A minibinder against bacterial ATPase P

The binder covers a surface of ATPase P made up of a short helix with exposed nonpolar side chains, the edge of a neighbouring strand, and the loops around them. The starting design has 64 residues and meets this surface with two helices and the long loop between them. All structures and binding effects described here come from computation, not from experiment.

Target sequence: MITINIPGNRKIAVKYLVLDYNGTLAIDGKLIAGVKQLLNTLSEQLEIYVLTADTFGTVKKELAGVNCQFSVIKPEEQDKQKEQFVTSLGKENVVAIGNGLNDALMLASAELGIVLLQAEGAAVKTMLSADAVCRQITDAIELLNHPLRLKATLRN

Starting binder: MSELERLQAEAVRLLREIARLKGLERPVRGTYVSFKGISEEEMRAIVERIRAYKAAVEEAKRRQ

Backbone model:
């Protein structure tokens, strides 16, 4: 669990990390360098759920050795399925990370939403749904691994 | 205030204005957006994209 007191009596107490695979953890189906170790460190504090449309074991193979769980989503209405998954965990317990238009509902629903710019930038609609913007996934995971740094990011 | 800090503050201000224009319900945590690890050049591009988005929202409302 990660707990942060933000000035103005906002208290964040999250137990779950929810994030996409494609575009968030991976580029062209390949896991971004350094992500495995960072996720495993973070898994000591958060239960990690990776959302994927992949019904075959490609994502499972790429994440071999990572302490996380998978939730398979169908191609249609992915934005609503992601939001529903966050709600099913108790949205006040969730930090969500995403980068695309279909992540906006998930980020808005979660207690803490982080949007990634990656190479192409983030949609304005998705930024409107987030609490923080990070350049890349490794920055977002490092932020969560350092709660005082996260507190400083959110206080403004 | 540094130019980067000014651009970050401008982005947040514009996003809040867009939320107000669209009638978006604010979550308990607000519509706050913090920008970490983003260069001044990138932040300028982000601000311009937000400005363009806001202009499109305003134009759509005028046509209704």
């Amino acid at each position: 669990m990660i707990t942060i007191n933000i000035p103005g009596n906002r208290k964040i107490a999250v137990k779950y990390l929810v994030l996409d695979y494609n575009g968030t953890l991976a580029i062209d189906g390949k896991l971004i360098a350094g992500v495995k170790q960072l996720l495993n460190t973070l898994s000591e504090q958060l239960e990690i759920y990776v959302l994927t449309a992949d019904t075959f074991g490609t994502v499972k193979k790429e994440l071999a050795g990572v302490n996380c769980q998978f939730s398979v989503i169908k191609p249609e209405e992915q934005d609503k399925q992601k939001e529903q998954f966050v709600t099913s965990l108790g949205k006040e317990n969730v930090v969500a990370i995403g980068n695309g238009l279909n992540d906006a509902l998930m980020l808005a629903s979660a207690e803490l939403g982080i949007v990634l710019l990656q190479a192409e930038g983030a949609a304005v609609k998705t930024m409107l749904s987030a609490d923080a913007v990070c350049r890349q996934i490794t920055d977002a995971i490092e932020l969560l691994n350092h709660p005082l740094r996260l507190k400083a990011t959110l206080r403004n | 205030m540094s130019e980067l800090e000014r651009l970050q503050a401008e982005a947040v201000r514009l996003l809040r204005e867009i939320a107000r224009l669209k009638g978006l319900e604010r979550p308990v945590r607000g519509t706050y957006v913090s920008f970490k690890g983003i260069s001044e050049e990138e932040m300028r591009a982000i601000v311009e994209r937000i400005r363009a988005y806001k202009a499109a929202v305003e134009e759509a409302k005028r046509r209704q």

Each mutant is made from the best design so far, initially the starting binder, and is compared with it. Replacements are always in the binder.

1. Ile38→Trp. Ile38, in the loop, rests against target Leu117 and Val133. The mutant is predicted to underperform the starting design and is set aside. Trp keeps both contacts and reaches target Cys134 and Arg135, but binder Ile46 loses touch with target Met127. The bulky ring may disturb the packing next to it.

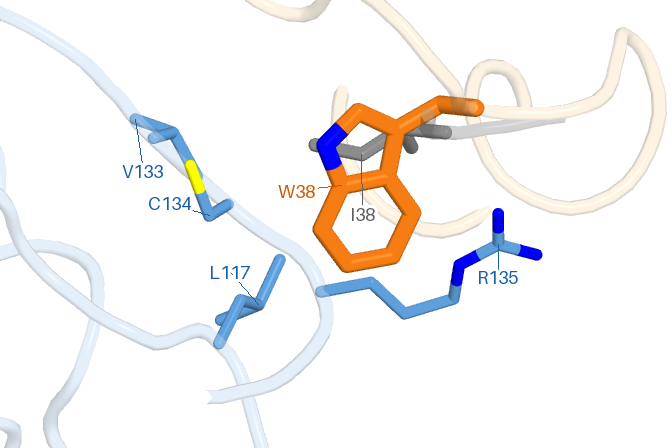
Ile38→Trp beside target Leu117, Val133, Cys134 and Arg135, with the old side chain in gray, the new one in orange and target residues in blue. Here and below, any dashes link polar atoms that lie close in one sampled model; the discussion ignores those that don't recur across predictions.

2. Arg29→Lys. This loop arginine forms a salt bridge with target Asp131, hydrogen-bonds to the backbone of target Ala110, and lies against the like-charged target Arg10. The replacement makes no difference to predicted binding and is not kept. Lys preserves the salt bridge and the bond to Ala110 while leaving Arg10, so either positive side chain seems to serve.

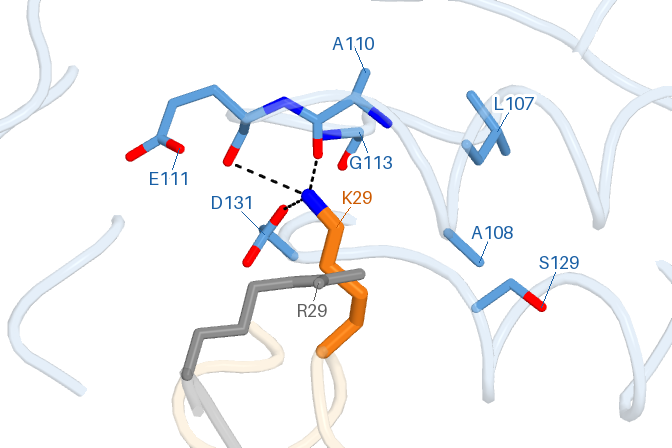
Arg29→Lys near target Ala110, Glu111 and Asp131, with the old binder laid onto the new pose.

3. Ile18→Lys. Ile18, in the first helix, packs against target Leu128. Against the best design so far, predicted binding is weaker, and Ile stays. Lys only grazes target Leu128 and Ala130, and the binder shifts on the surface. A charged group is probably a poor partner for this exposed leucine.

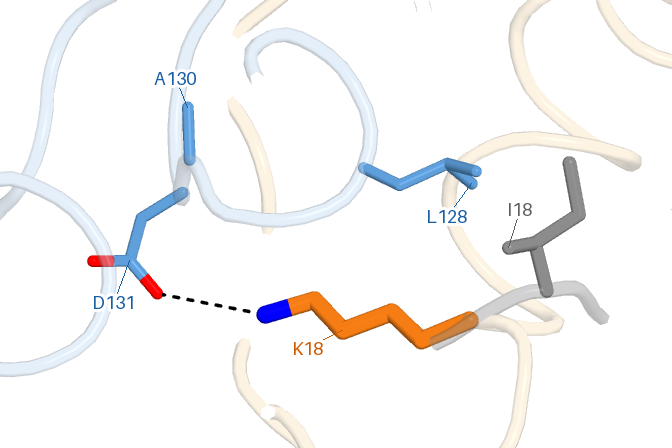
Ile18→Lys near target Leu128, Ala130 and Asp131, with the old binder laid onto the new pose.

4. Tyr32→Leu. Tyr32, in the loop, lies on the target's terminal Asn156 and hydrogen-bonds to its backbone. The computed effect on binding is neutral, and the replacement is not adopted. Leu settles on target Asp131 and Ala132 instead, while binder Arg26 picks up a salt bridge to Asp131. The tyrosine's contacts appear to be exchangeable.

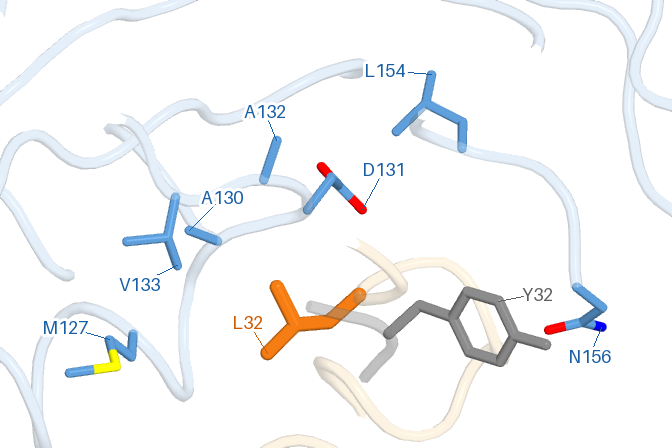
Tyr32→Leu among target Asp131, Ala132 and Asn156.

5. Leu15→Glu, Arg29→Ala and Ile38→Asp. Leu15, in the first helix, covers target Met127 and Leu128; Arg29 pairs with target Asp131; Ile38 sits on target Leu117 and Val133. After these replacements the target is expected to be bound far worse, and all are dropped. No reliable pose emerges. Putting acids against nonpolar patches and removing a salt bridge could each do harm, but their shares cannot be separated.

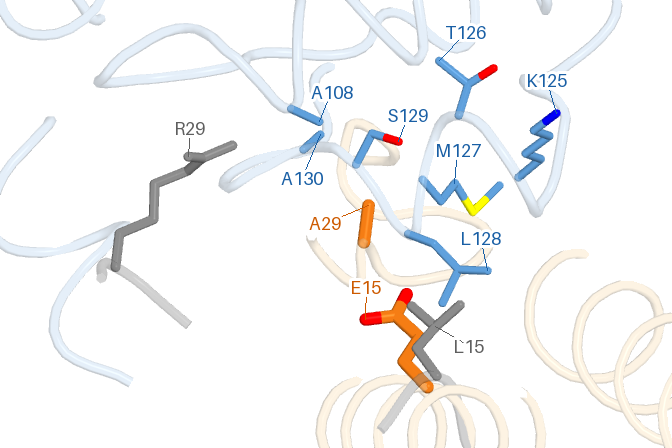
Arg29→Ala and Leu15→Glu laid onto the earlier design's pose, near target Met127, Leu128 and Ser129.

6. Ile38→Val, Ile46→Ala and Arg49→His. Ile38 and Ile46 share target Leu117 and touch target Val133 and Met127 respectively. Arg49, in the second helix with Ile46, hydrogen-bonds to the backbone of target Ala122. The set is predicted to underperform the best design so far and is discarded. Val38 leaves Val133, Ala46 has no lasting contact, and His49 trades the hydrogen bond for packing on target Val124. Shorter side chains plausibly cover this surface less well.

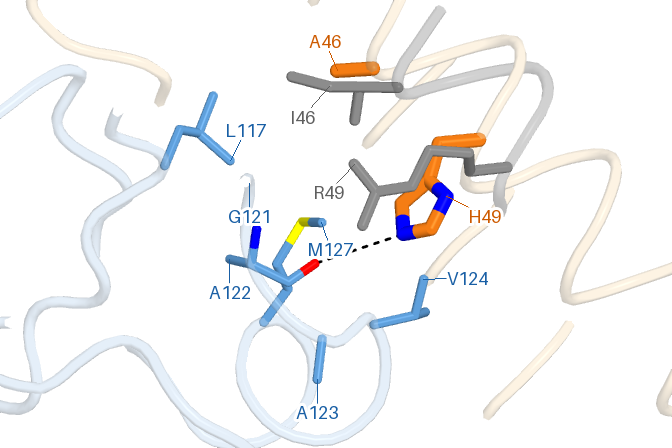
Arg49→His and Ile46→Ala facing target Leu117, Ala122, Val124 and Met127.

7. Phe35→Tyr and Tyr53→Phe. Phe35, in the loop, touches target Val133, and Tyr53, in the second helix, touches target Val124. The pair makes the binder bind worse in the prediction and is not kept. Both rings retain their partners, so the contacts do not explain the loss or show which replacement causes it.

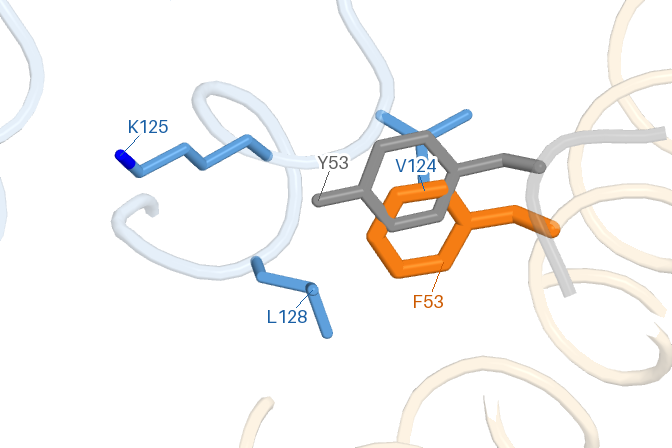
Tyr53→Phe beside target Val124, Lys125 and Leu128.

8. Ala19→Val and Phe35→Met. Ala19, in the first helix, just brushes target Leu128, while Phe35 rests on target Val133. Modelled binding is about equivalent to that of the best design so far, which stands. Val19 still hardly reaches Leu128, and Met35 makes no stable contact. The ring at 35 may be dispensable, although new packing by binder Tyr32 and Tyr53 could mask its loss.

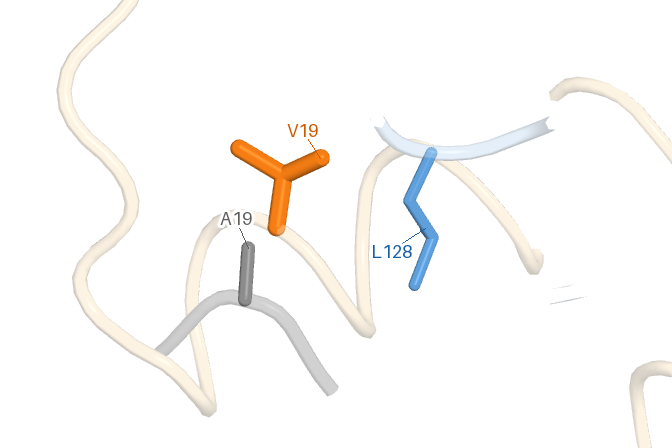
Ala19→Val next to target Leu128.

9. Tyr53→Leu. The tyrosine lies against Val124 on the target's short helix. The predicted effect on binding is a large reduction, and Tyr is retained. The mutant has no dependable pose from which to read contacts. Nonpolar character alone is evidently not enough here, and the shape of the side chain may matter.

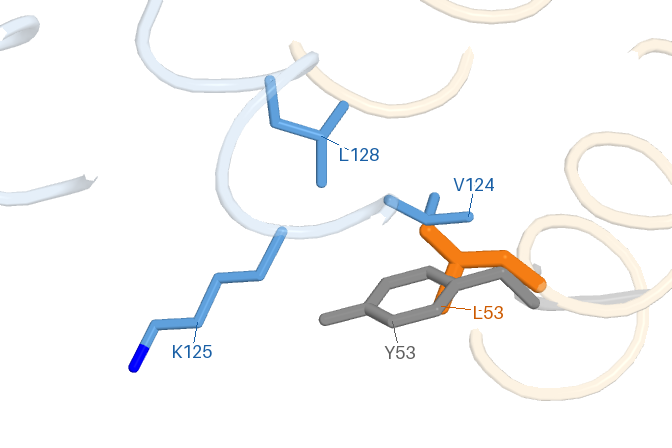
Tyr53→Leu with target Val124, Lys125 and Leu128.

10. Tyr53→Asn. The same tyrosine, on target Val124, gives way to a small amide. The target is expected to be bound worse than by the best design so far, so Tyr stays. Asn still touches Val124, but binder Ile50 moves from that residue to target Met127. Tyrosine may suit the site by combining a broad ring with a polar tip, though the contacts do not show why Asn costs less than Leu.

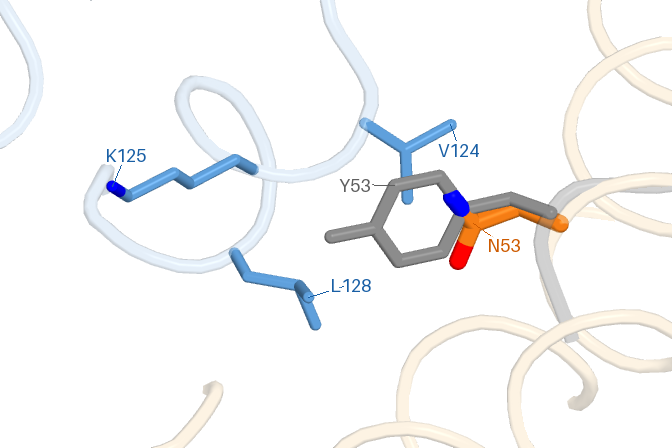
Tyr53→Asn with target Val124, Lys125 and Leu128.

11. Arg49→Tyr. Arg49 reaches from the second helix to the backbone of target Ala122. The mutant is predicted to underperform the best design so far and goes no further. Tyr packs on target Val124 and Met127, but the hydrogen bond disappears and binder Ile50 loses Val124. Added packing seems a poor exchange for a long, flexible hydrogen-bond donor.

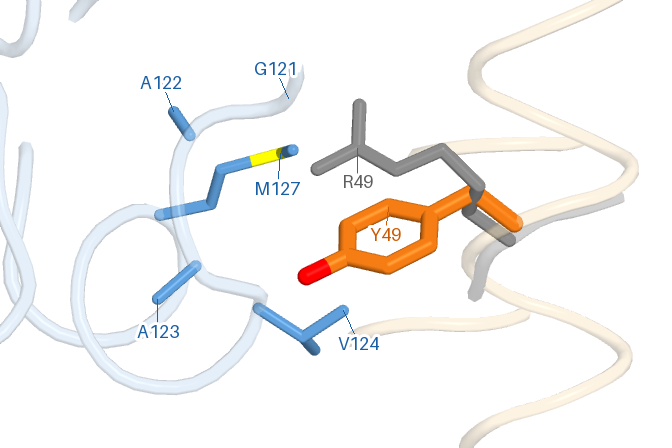
Arg49→Tyr near target Ala122, Val124 and Met127.

12. Arg49→Met and Tyr53→Ile. These neighbours on the second helix contact the backbone of target Ala122 and the side chain of target Val124, respectively. Together the replacements make predicted binding far worse, and neither is kept. The binder cannot be placed with confidence. The result agrees with the single replacements at both positions but does not apportion the loss.

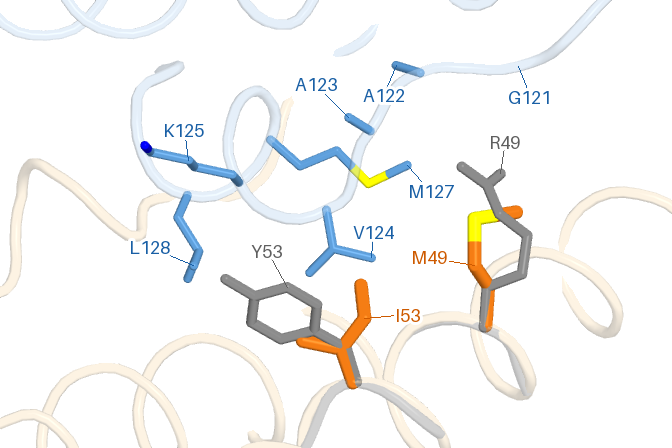
Tyr53→Ile and Arg49→Met laid onto the earlier design's pose, near target Ala122, Val124 and Met127.

13. Arg29→Met and Tyr53→His. Arg29 supplies the salt bridge to target Asp131, and Tyr53 covers target Val124. Relative to the best design so far, computed binding is far weaker, and the pair is rejected. The pose is too uncertain to interpret. Losing the positive charge may contribute, but changing Tyr53 alone can already cause a large drop.

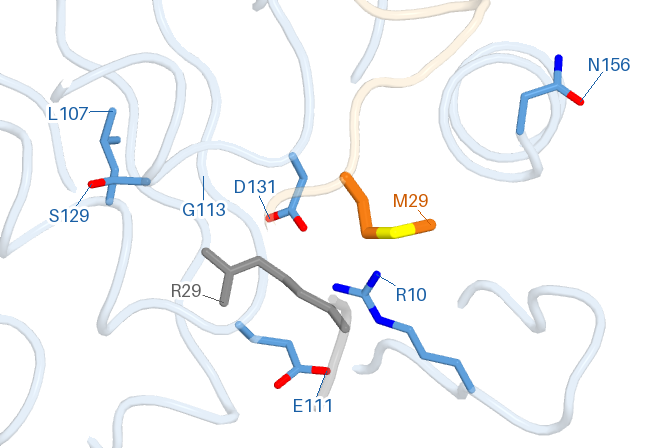
Arg29→Met laid onto the earlier design's pose, near target Arg10, Glu111 and Asp131.

14. Val33→Asn and Lys36→Tyr. In the loop, Val33 packs on target Val133, and Lys36 pairs with that residue through backbone hydrogen bonding. The predicted effect on binding is an improvement, and this mutant becomes the best design so far. Tyr36 extends the backbone pairing to target Arg135, lies on target Cys134, Asp139 and Arg149, and hydrogen-bonds to Arg149. Asn33 only skims the surface. The ring and hydroxyl of Tyr36 are the likelier source of the gain, though neither replacement is tested alone.

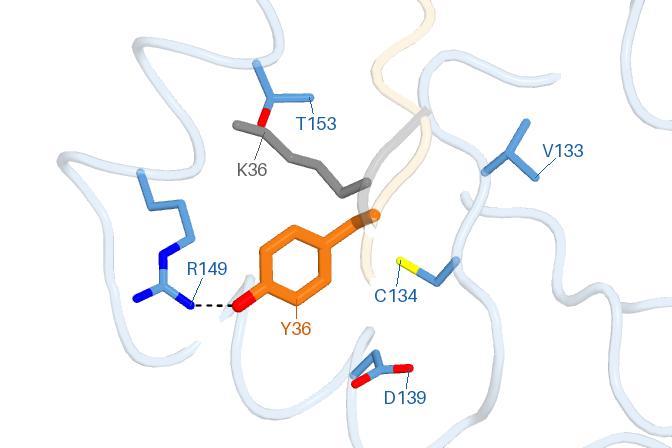
Lys36→Tyr against target Val133, Cys134, Asp139 and Arg149.

15. Gly30→Leu. This loop glycine makes only glancing contact with target Asn9 and the target's end, Leu154 to Asn156. With the replacement, the target is expected to be bound far better, and Leu30 is carried forward. It packs against target Met127, Ala130, Asp131, Ala132 and Val133, while binder Arg26 swaps its salt bridge for contacts with target Leu128 and Ser129. Leucine probably anchors the loop by burying nonpolar surface between the target's helix and strand.

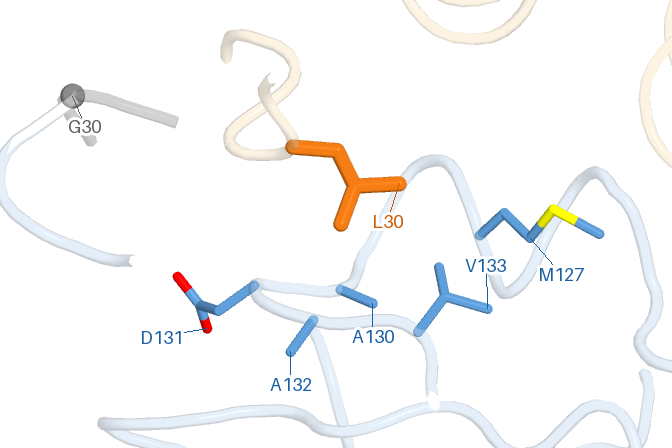
Gly30→Leu among target Met127, Ala130, Asp131, Ala132 and Val133, with the old binder laid onto the new pose.

16. Lys22→Glu, Tyr32→Glu and Glu42→Asp. Lys22, in the first helix, and Tyr32 have no lasting target contact at this stage; Glu42, in the second helix, forms a salt bridge with target Arg135. The set is predicted to outperform the best design so far and takes its place. Asp42 keeps the bridge and touches target Leu117, Glu22 just brushes target Leu128, and Glu32 stays free. Binder Arg29 and Thr31 gain hydrogen bonds to the target backbone, while Ile18 leaves target Leu128. The loop may sit better, but no single replacement can be credited.

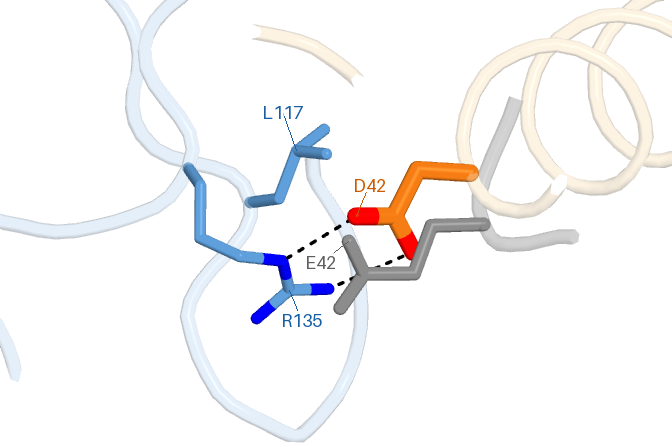
Glu42→Asp beside target Leu117 and Arg135.

17. Leu30→Gln. Leu30 occupies the patch running from target Met127 to Val133. The replacement makes the binder bind far worse in the model, so Leu remains. Gln hydrogen-bonds to the backbone of target Met127 and Ala130 but loses the packing, and binder Arg29 lets go of the target backbone. Since Gln is similar in size to Leu, the site appears to need nonpolar bulk in particular.

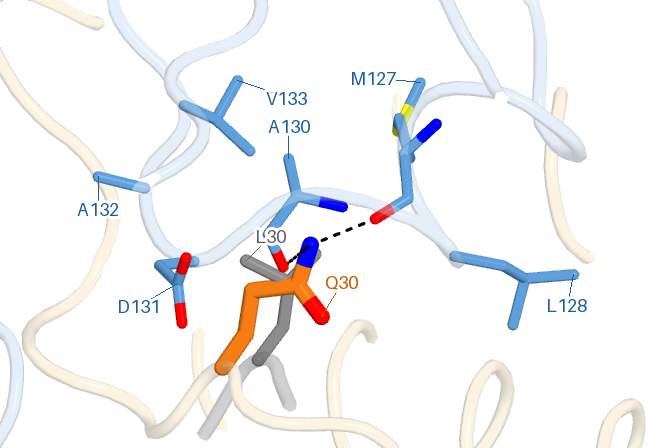
Leu30→Gln near target Met127, Ala130, Ala132 and Val133.

18. Arg49→Glu. Arg49 now hydrogen-bonds to the backbone of target Glu120 and lies along target Gly121 and Val124. Against the best design so far, predicted binding is weaker, and Arg is kept. Glu makes only marginal contact with this stretch. Its carboxylate cannot donate a hydrogen bond to a backbone carbonyl and may also be repelled by target Glu120.

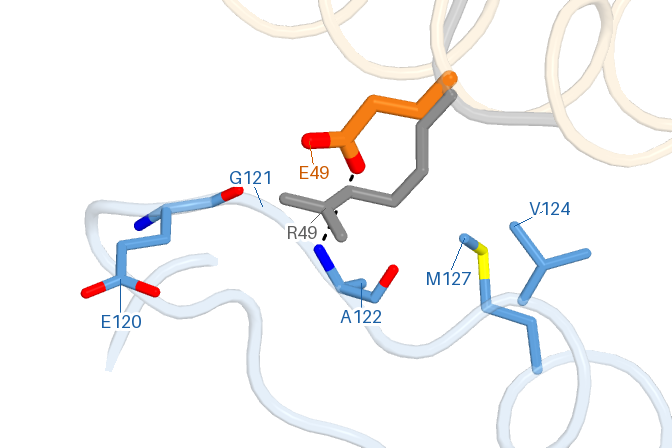
Arg49→Glu facing target Glu120, Gly121, Ala122 and Val124.

19. Arg26→Trp, Arg29→Lys and Tyr36→Thr. In the loop, Arg26 packs on target Ala108 and Ser129 and bonds to the backbone of target Leu128 and Ser129. Arg29 binds target Asp131 and the backbone of target Leu107 and Ser129, and Tyr36 lies on target Cys134, Asp139, Leu143 and Arg149. The computed effect on binding is a reduction, and the set is dropped. Trp26 loses Ser129, Lys29 keeps the salt bridge without the backbone bonds, and Thr36 has no stable contact. Losing the tyrosine is a plausible cause, but all three replacements give something up.

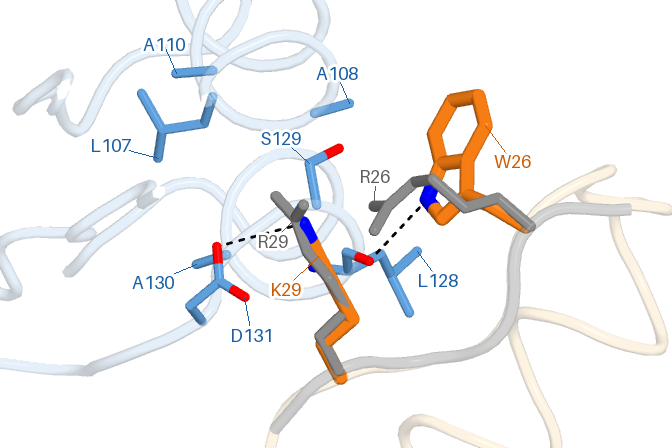
Arg29→Lys and Arg26→Trp near target Leu107, Ala108, Ser129 and Asp131.

The best design overall is mutant 16, which carries Lys22→Glu, Gly30→Leu, Tyr32→Glu, Val33→Asn, Lys36→Tyr and Glu42→Asp. It is predicted to bind far better than the starting design, with a confidently modelled interface.

Final binder: MSELERLQAEAVRLLREIARLEGLERPVRLTENSFYGISEEDMRAIVERIRAYKAAVEEAKRRQ

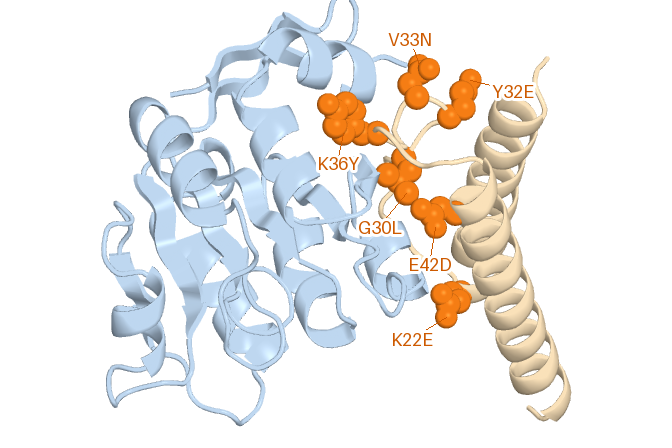
The final complex, with the target in pale blue, the binder in pale orange and the side chains that differ from the start as orange spheres.

The predictions favor a binder whose loop is anchored along the target's strand edge. The clearest preference is for a nonpolar side chain, leucine, at binder position 30, between target Met127 and Val133. The backbone at binder positions 34 and 36 pairs with target Val133. Tyrosine at 36, reaching target Arg149, and aspartate at 42, opposite target Arg135, belong to improved designs, although each arrives with other replacements. Arginine or lysine at 29 pairs with target Asp131, while position 32 seems permissive.

Around this loop, the predictions favor aliphatic residues at binder positions 15, 38, 46 and 50, covering target Leu117, Met127, Leu128 and Val133. They also favor arginine at 49, donating to the backbone around target Glu120 to Ala122, and tyrosine at 53, on target Val124. They disfavor glycine or glutamine at 30, lysine at 18, a bulky tryptophan at 38, tyrosine or an acid at 49, and every tested departure from Tyr53.